# Binding around a loop tryptophan: a minibinder for 6-carboxy-5,6,7,8-tetrahydropterin synthase

A tryptophan sits in a surface loop of bacterial 6-carboxy-5,6,7,8-tetrahydropterin synthase, offering a broad ring for a binder to lean on. Our 63-residue helical minibinder meets it along with the neighboring strands and loops. Every structure and binding effect here is computed, and none is measured.

Target: MTQPLVRVTRRLHFNAAHRLYRPEWSDSRNAEVFGPCANPNWHGHNYEIDVTVEGPVHPETGYVMDLGHLKDLVNSSVIDDVDHRNLNLEVPWLEGLNPTTENFVVAIWKRIEPGMPEGVRLSRIVLWETPRNYVEYEGPPSPRTPSPRSPSPSAPEAEGS

Starting binder: GLSPEEEAEYAKLARANPGLRDEARKMSDADRRARARKLFIENGVTNPEKLVDFFASMVELFQ

Binder helices 1 and 2 follow the target stretch from H84 to E95, while helix 4 lies across target W42 and reaches the strand at N15–A17. Each step edits the binder and is compared with the reference, the best design so far.

## The H84–E95 stretch and the strand beside it

Q: Step 1 is R21K+A24G, in helix 2. R21 rests on target R85 and forms a salt bridge with E90, while A24 has no steady contact. How would you characterize the outcome?

A: Improved binding is predicted, and this becomes the reference. K21 keeps the bridge and trades the R85 packing for a hydrogen bond to the target's H84 backbone. Lysine's compact charged tip may suit this spot, though G24, which stays clear of the target, could also contribute.

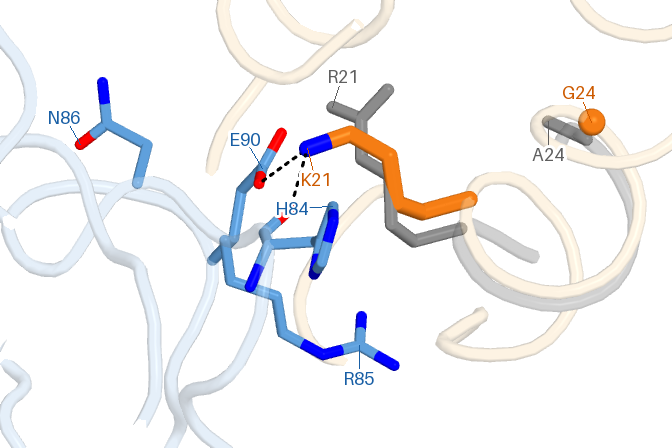
R21K+A24G near target H84, R85, N86 and E90, with old side chains gray, new ones orange and target residues blue. These views use one predicted model apiece and draw its polar contacts as dashes; some don't hold up in repeat predictions, and the text doesn't count them.

Q: Step 2 is E7K+R15Y+K21H+D22A. In helix 1, E7 hydrogen-bonds to target Y21, and R15 lies along L89–P92, bonding to the loop backbone and pairing with E95. K21 and D22 pair with target E90 and R85. What is the consequence for binding?

A: Greatly reduced binding is predicted, with no dependable pose. Removing several charge pairs at once is a plausible cause, but no single edit can be blamed.

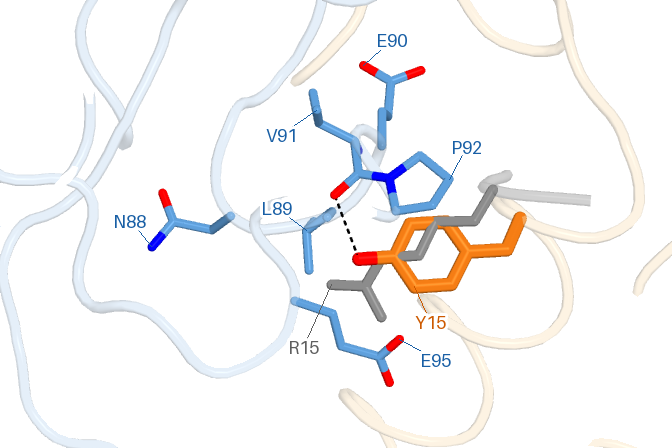
R15Y beside target N88–P92 and E95.

Q: Step 3 is F62T. Near the end of helix 4, F62 nestles against target N15, A16, A17, H84 and R85. What does this do to affinity?

A: It lowers predicted affinity sharply. T62 hydrogen-bonds with target H84 and still touches A17, but loses N15, A16 and R85. Binder R25 also loses its hydrogen bond to H84 and sits near the like-charged R85. Threonine is probably too small to replace the ring.

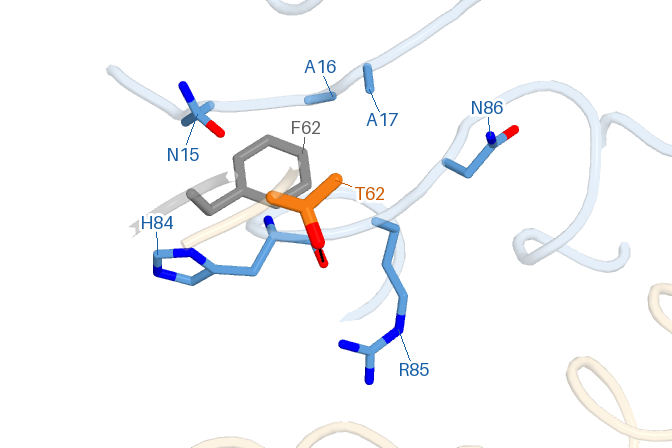
F62T among target N15–A17 and H84–N86.

Q: Step 4 is F62I, at the same phenylalanine between the target's strand and H84–R85. Can you tell whether this damages the interface?

A: Yes, predicted binding suffers badly. I62 touches the same target residues and adds a backbone hydrogen bond to H84, so the contacts alone do not explain the loss. A branched side chain may fit less snugly than a flat ring.

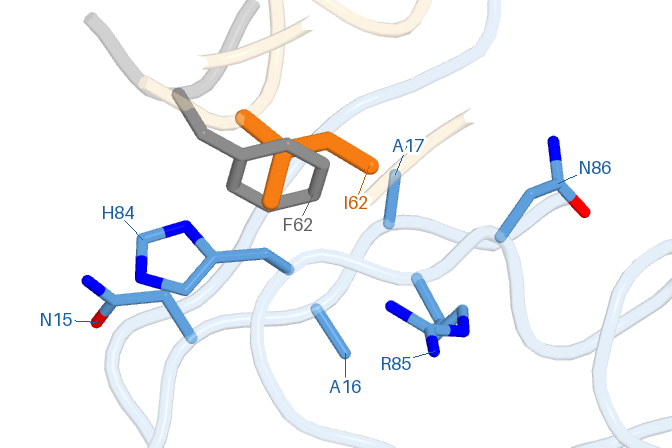
F62I among target N15–A17 and H84–N86.

Q: Step 5 is A14D+D22Y. A14, in helix 1, sits against target E90, and D22, in helix 2, pairs with R85. What happens to affinity?

A: Predicted affinity falls steeply. D14 picks up a salt bridge with target R85 but crowds the negative E90, and Y22 makes no steady contact. Binder R15 also loses part of its hold on N88–E90. Charge repulsion and the lost D22 bridge may both matter.

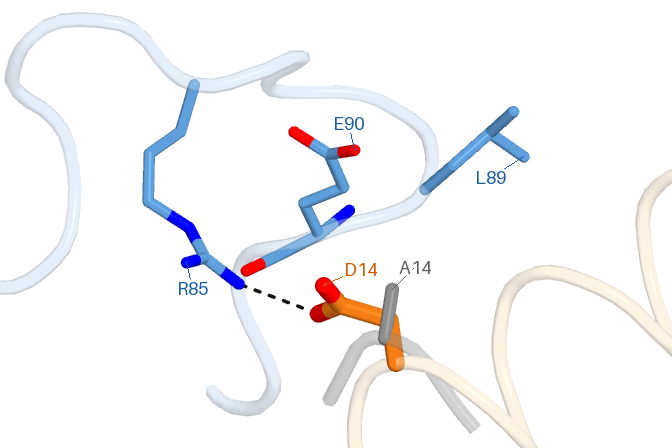
A14D near target R85, L89 and E90.

## Helices 1 and 4 around L89 and W42

Q: Step 6 is E7V+R15E+M58Y+F62K. E7 bonds to target Y21, and R15 pairs with E95. In helix 4, M58 lies on target W42 and N86, and F62 meets the strand. How would you describe the outcome?

A: Severely impaired binding is predicted, and no reliable complex emerges. E15 would bring negative charge toward target E90 and E95, and K62 positive charge toward R85, though their effects cannot be separated from the other edits.

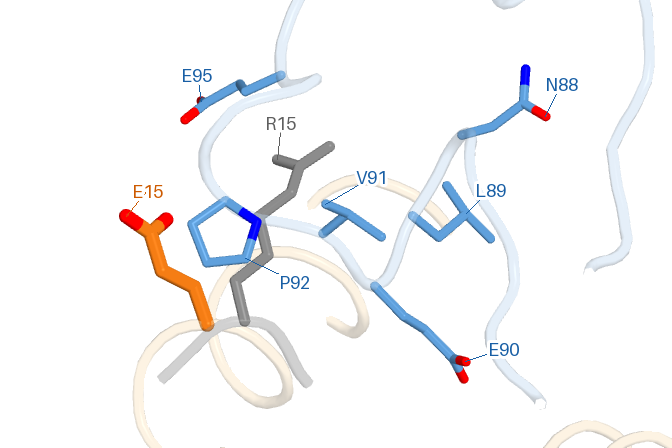
R15E laid onto the reference pose, beside target N88–P92 and E95.

Q: Step 7 is Y10W+R15E, both in helix 1. Y10 covers target L89 and E90 and hydrogen-bonds to the latter, while R15 follows the same loop. How would you sum up the effect?

A: Much weaker binding is predicted, and the binder's placement is uncertain. Tryptophan adds bulk and removes the hydroxyl, while glutamate reverses a charge beside acidic target residues. Either could be responsible.

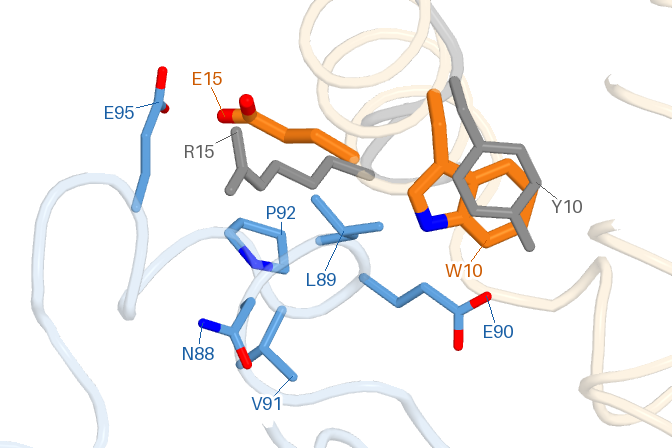
Y10W+R15E laid onto the reference pose, near target N88–P92 and E95.

Q: Step 8 is E7N+R25T+F54N+F62N. E7 bonds to target Y21, and R25, in helix 2, to H84. F54, in helix 4, rests on target W42 and L89, and F62 on the strand. What does this do to affinity?

A: It cuts predicted affinity heavily, leaving no trustworthy pose. Swapping both rings for small amides probably strips away much of the nonpolar interface, although the other edits may add to the loss.

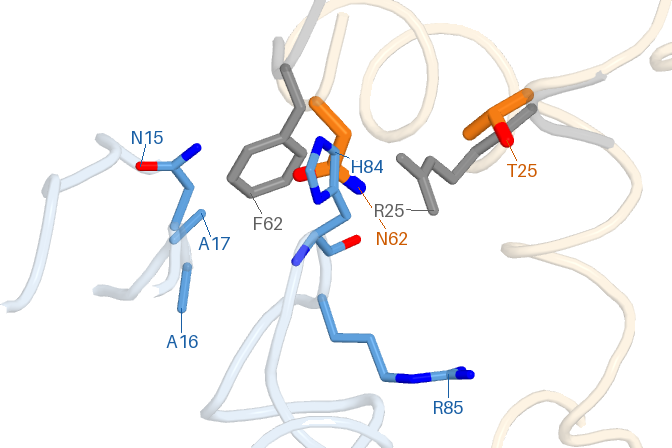
F62N and R25T laid onto the reference pose, near target N15–A17, H84 and R85.

Q: Step 9 is F54D alone, changing the ring that spans target W42 and L89. Does this damage the interface?

A: Yes, binding is expected to suffer greatly, and the model finds no convincing pose. Aspartate would cover little of these hydrophobic side chains, and burying its charge between them is likely costly.

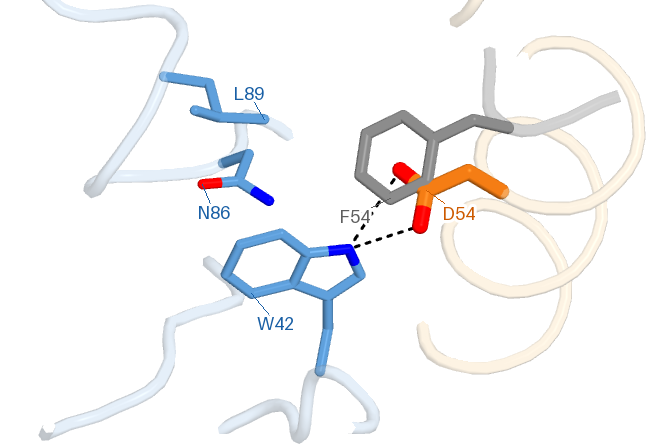
F54D near target W42, N86 and L89.

Q: Step 10 is A11L+F62H. A11, in helix 1, touches target L89, and F62 lies between N15–A17 and H84–R85. What happens to affinity?

A: Predicted affinity drops a long way, with no settled binding position. Leucine may be too bulky against target L89, or histidine too polar to stand in for phenylalanine.

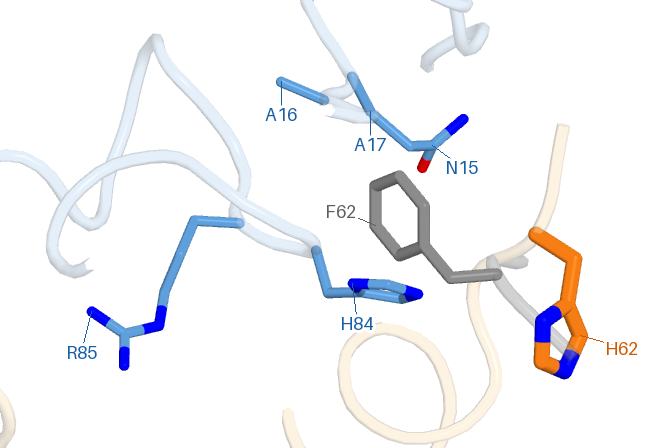
F62H among target N15–A17, H84 and R85.

## Side chains along R85–E95

Q: Step 11 is R15I. R15 bonds to the backbone of target N88 and L89, lies along L89–P92 and pairs with E95. How would you characterize the outcome?

A: Essentially unchanged binding is predicted, and the reference stays. I15 gives up the polar contacts but still leans on target E90, V91 and P92. Arginine's bonds therefore seem dispensable, perhaps because nonpolar packing makes up for them. That does not show that tyrosine or glutamate would be tolerated.

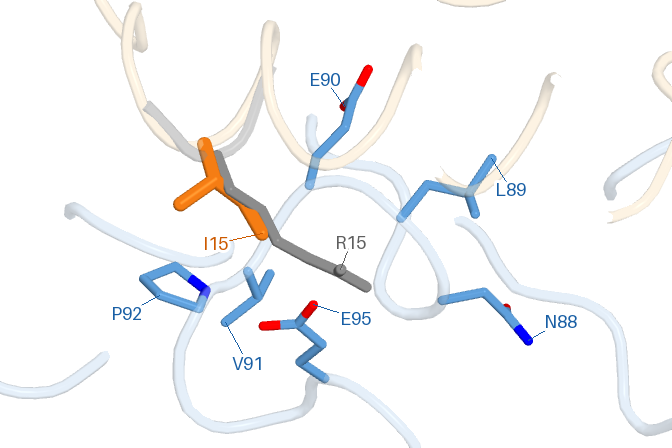
R15I beside target N88–P92 and E95.

Q: Step 12 is D22E, lengthening the acid that pairs with target R85. What is the consequence for binding?

A: Strongly reduced binding is predicted, with no reliable pose to inspect. The charge is the same, so the salt bridge may depend on aspartate's shorter reach, though that is only an inference.

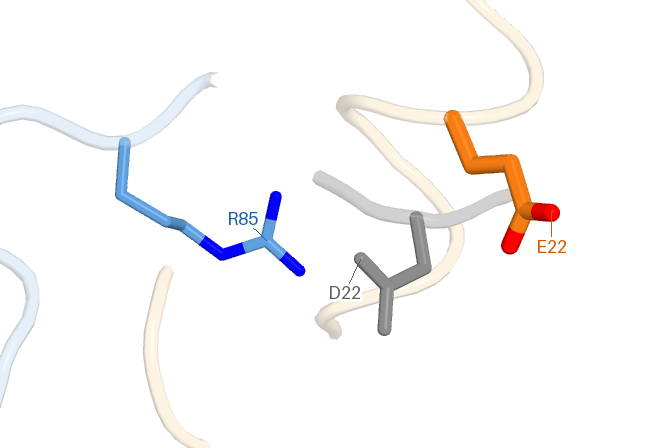
D22E beside target R85.

Q: Step 13 is Y10I. Y10 lies over target L89 and E90, with a hydrogen bond to E90. What does this do to affinity?

A: It lowers predicted affinity greatly, and the pose becomes uncertain. Isoleucine offers neither a ring face nor a hydroxyl. Since the tryptophan-bearing variant also fares poorly, tyrosine's particular shape and bonding may be what fits.

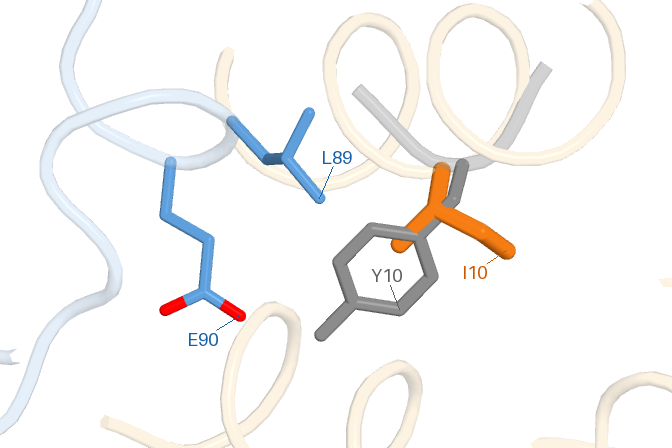
Y10I laid onto the reference pose, beside target L89 and E90.

## Helix 4 at A17 and W42–G44

Q: Step 14 is L61F. L61, in helix 4, only grazes target A17 and W42. Can you tell whether this damages the interface?

A: No, it is predicted to benefit binding, and this becomes the reference. F61 settles against target A17, W42, H43 and G44. Alanine and glycine take up little room, so the ring probably fills space that leucine leaves open.

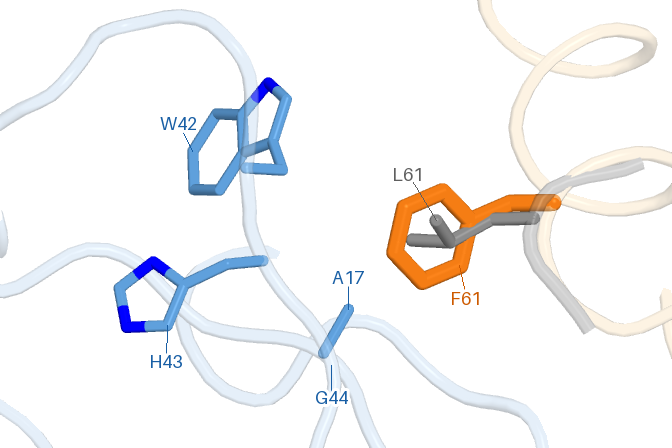
L61F against target A17, W42, H43 and G44.

Q: Step 15 is A14S+F54M+F61Y+F62Y. A14 touches target E90, F54 spans W42 and L89, and F61 and F62 cover the strands around A17. What happens to affinity?

A: Predicted affinity falls far, and no credible pose remains. The added hydroxyls may not fit in close quarters, and methionine lacks F54's flat face, but the individual effects are unknown.

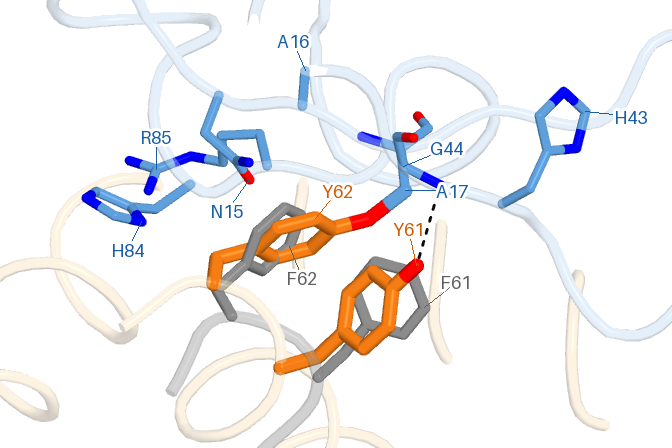
F61Y and F62Y near target N15–A17, H43, G44, H84 and R85.

## Contacts around L89, H84 and R85

Q: Step 16 is E6D+A11S+G19A+R25L. E6, in helix 1, and G19, in helix 2, have no steady target contact. A11 touches target L89, and R25 both rests on and hydrogen-bonds to H84. How would you describe the outcome?

A: Improved binding is predicted, and all four edits join the reference. S11 adds a hydrogen bond to the target's L89 backbone, L25 keeps the packing on H84, and D6 and A19 stay clear. Binder E7 now touches target W42, while R15 gains a bond to the V91 backbone and loses its E95 bridge. The serine bond, less positive charge near target R85 and a stiffer helix from A19 could each help, but none is tested alone.

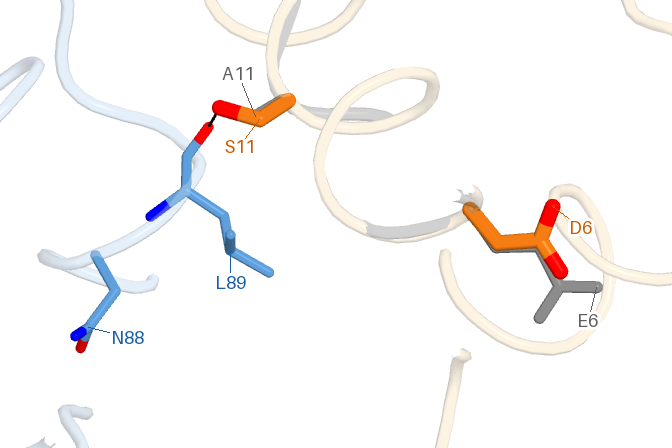
A11S and E6D, with target N88 and L89.

Q: Step 17 is K21L+L25I, in helix 2. K21 now lies on target R85 as well as bonding to the H84 backbone and pairing with E90. L25 rests on H84. How would you sum up the effect?

A: Greatly reduced binding is predicted. L21 touches target R85 and E90 but cannot make lysine's polar bonds, and I25 loses steady contact. The backbone of binder P18 also lets go of R85. Together these losses probably loosen helix 2.

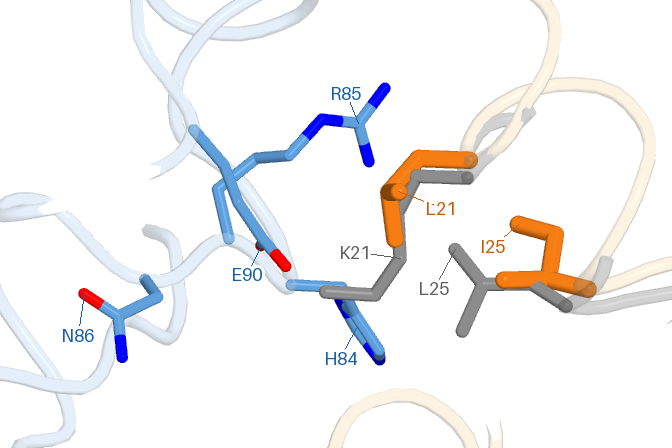
K21L+L25I near target H84, R85, N86 and E90.

Q: Step 18 is F62Q, replacing the ring set against target N15–A17, H84 and R85. What does this do to affinity?

A: It plainly lowers predicted affinity, though by less than threonine or isoleucine does against an earlier reference. Q62 keeps target A17, H84 and R85 and bonds to the R85 backbone, but loses N15 and A16. A flexible, unbranched chain may adapt somewhat without matching the ring's fit.

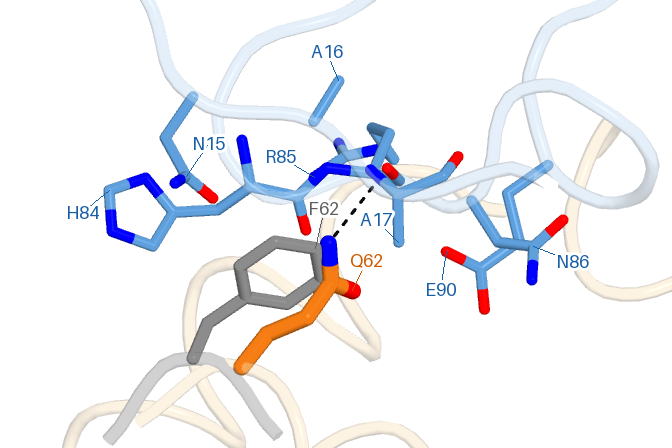
F62Q among target N15–A17, H84–N86 and E90.

## What the site asks of a binder

The best design overall comes from step 16 and carries E6D+A11S+G19A+R21K+A24G+R25L+L61F. It is predicted to bind far better than the start, with a confidently modelled interface.

Final binder: GLSPEDEAEYSKLARANPALKDEGLKMSDADRRARARKLFIENGVTNPEKLVDFFASMVEFFQ

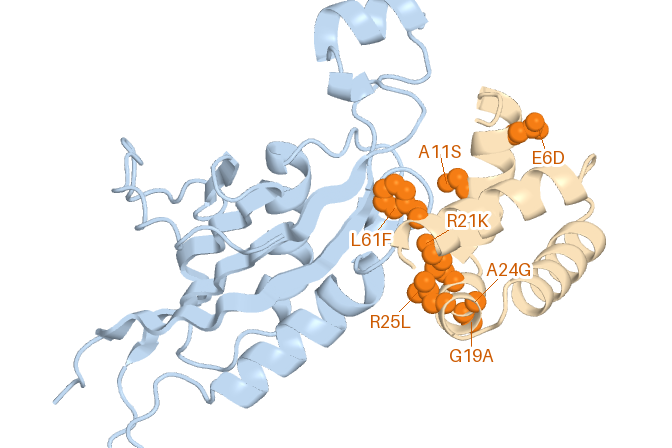
The final complex, with the target pale blue, the binder pale orange and side chains that differ from the start as orange spheres.

The predictions favor phenylalanines on helix 4: F54 on target W42 and L89, F61 on A17, H43 and G44, and F62 between N15–A17 and H84–R85. Binder M58 also packs on W42, though it is never edited alone.

Along the target's loop, they favor binder Y10 over L89 and E90, a positive K21 for E90, and the short acid D22 for R85. Small residues at binder positions 11 and 14 and leucine at 25 fit the best design, on evidence from combined edits only. Position 15 accepts arginine or isoleucine.

They argue against charge at binder position 54, branched or polar replacements at 62, isoleucine at 10 and a longer acid at 22. Less certainly, they also disfavor acids at 14 or 15, where the target's E90 and E95 are close by.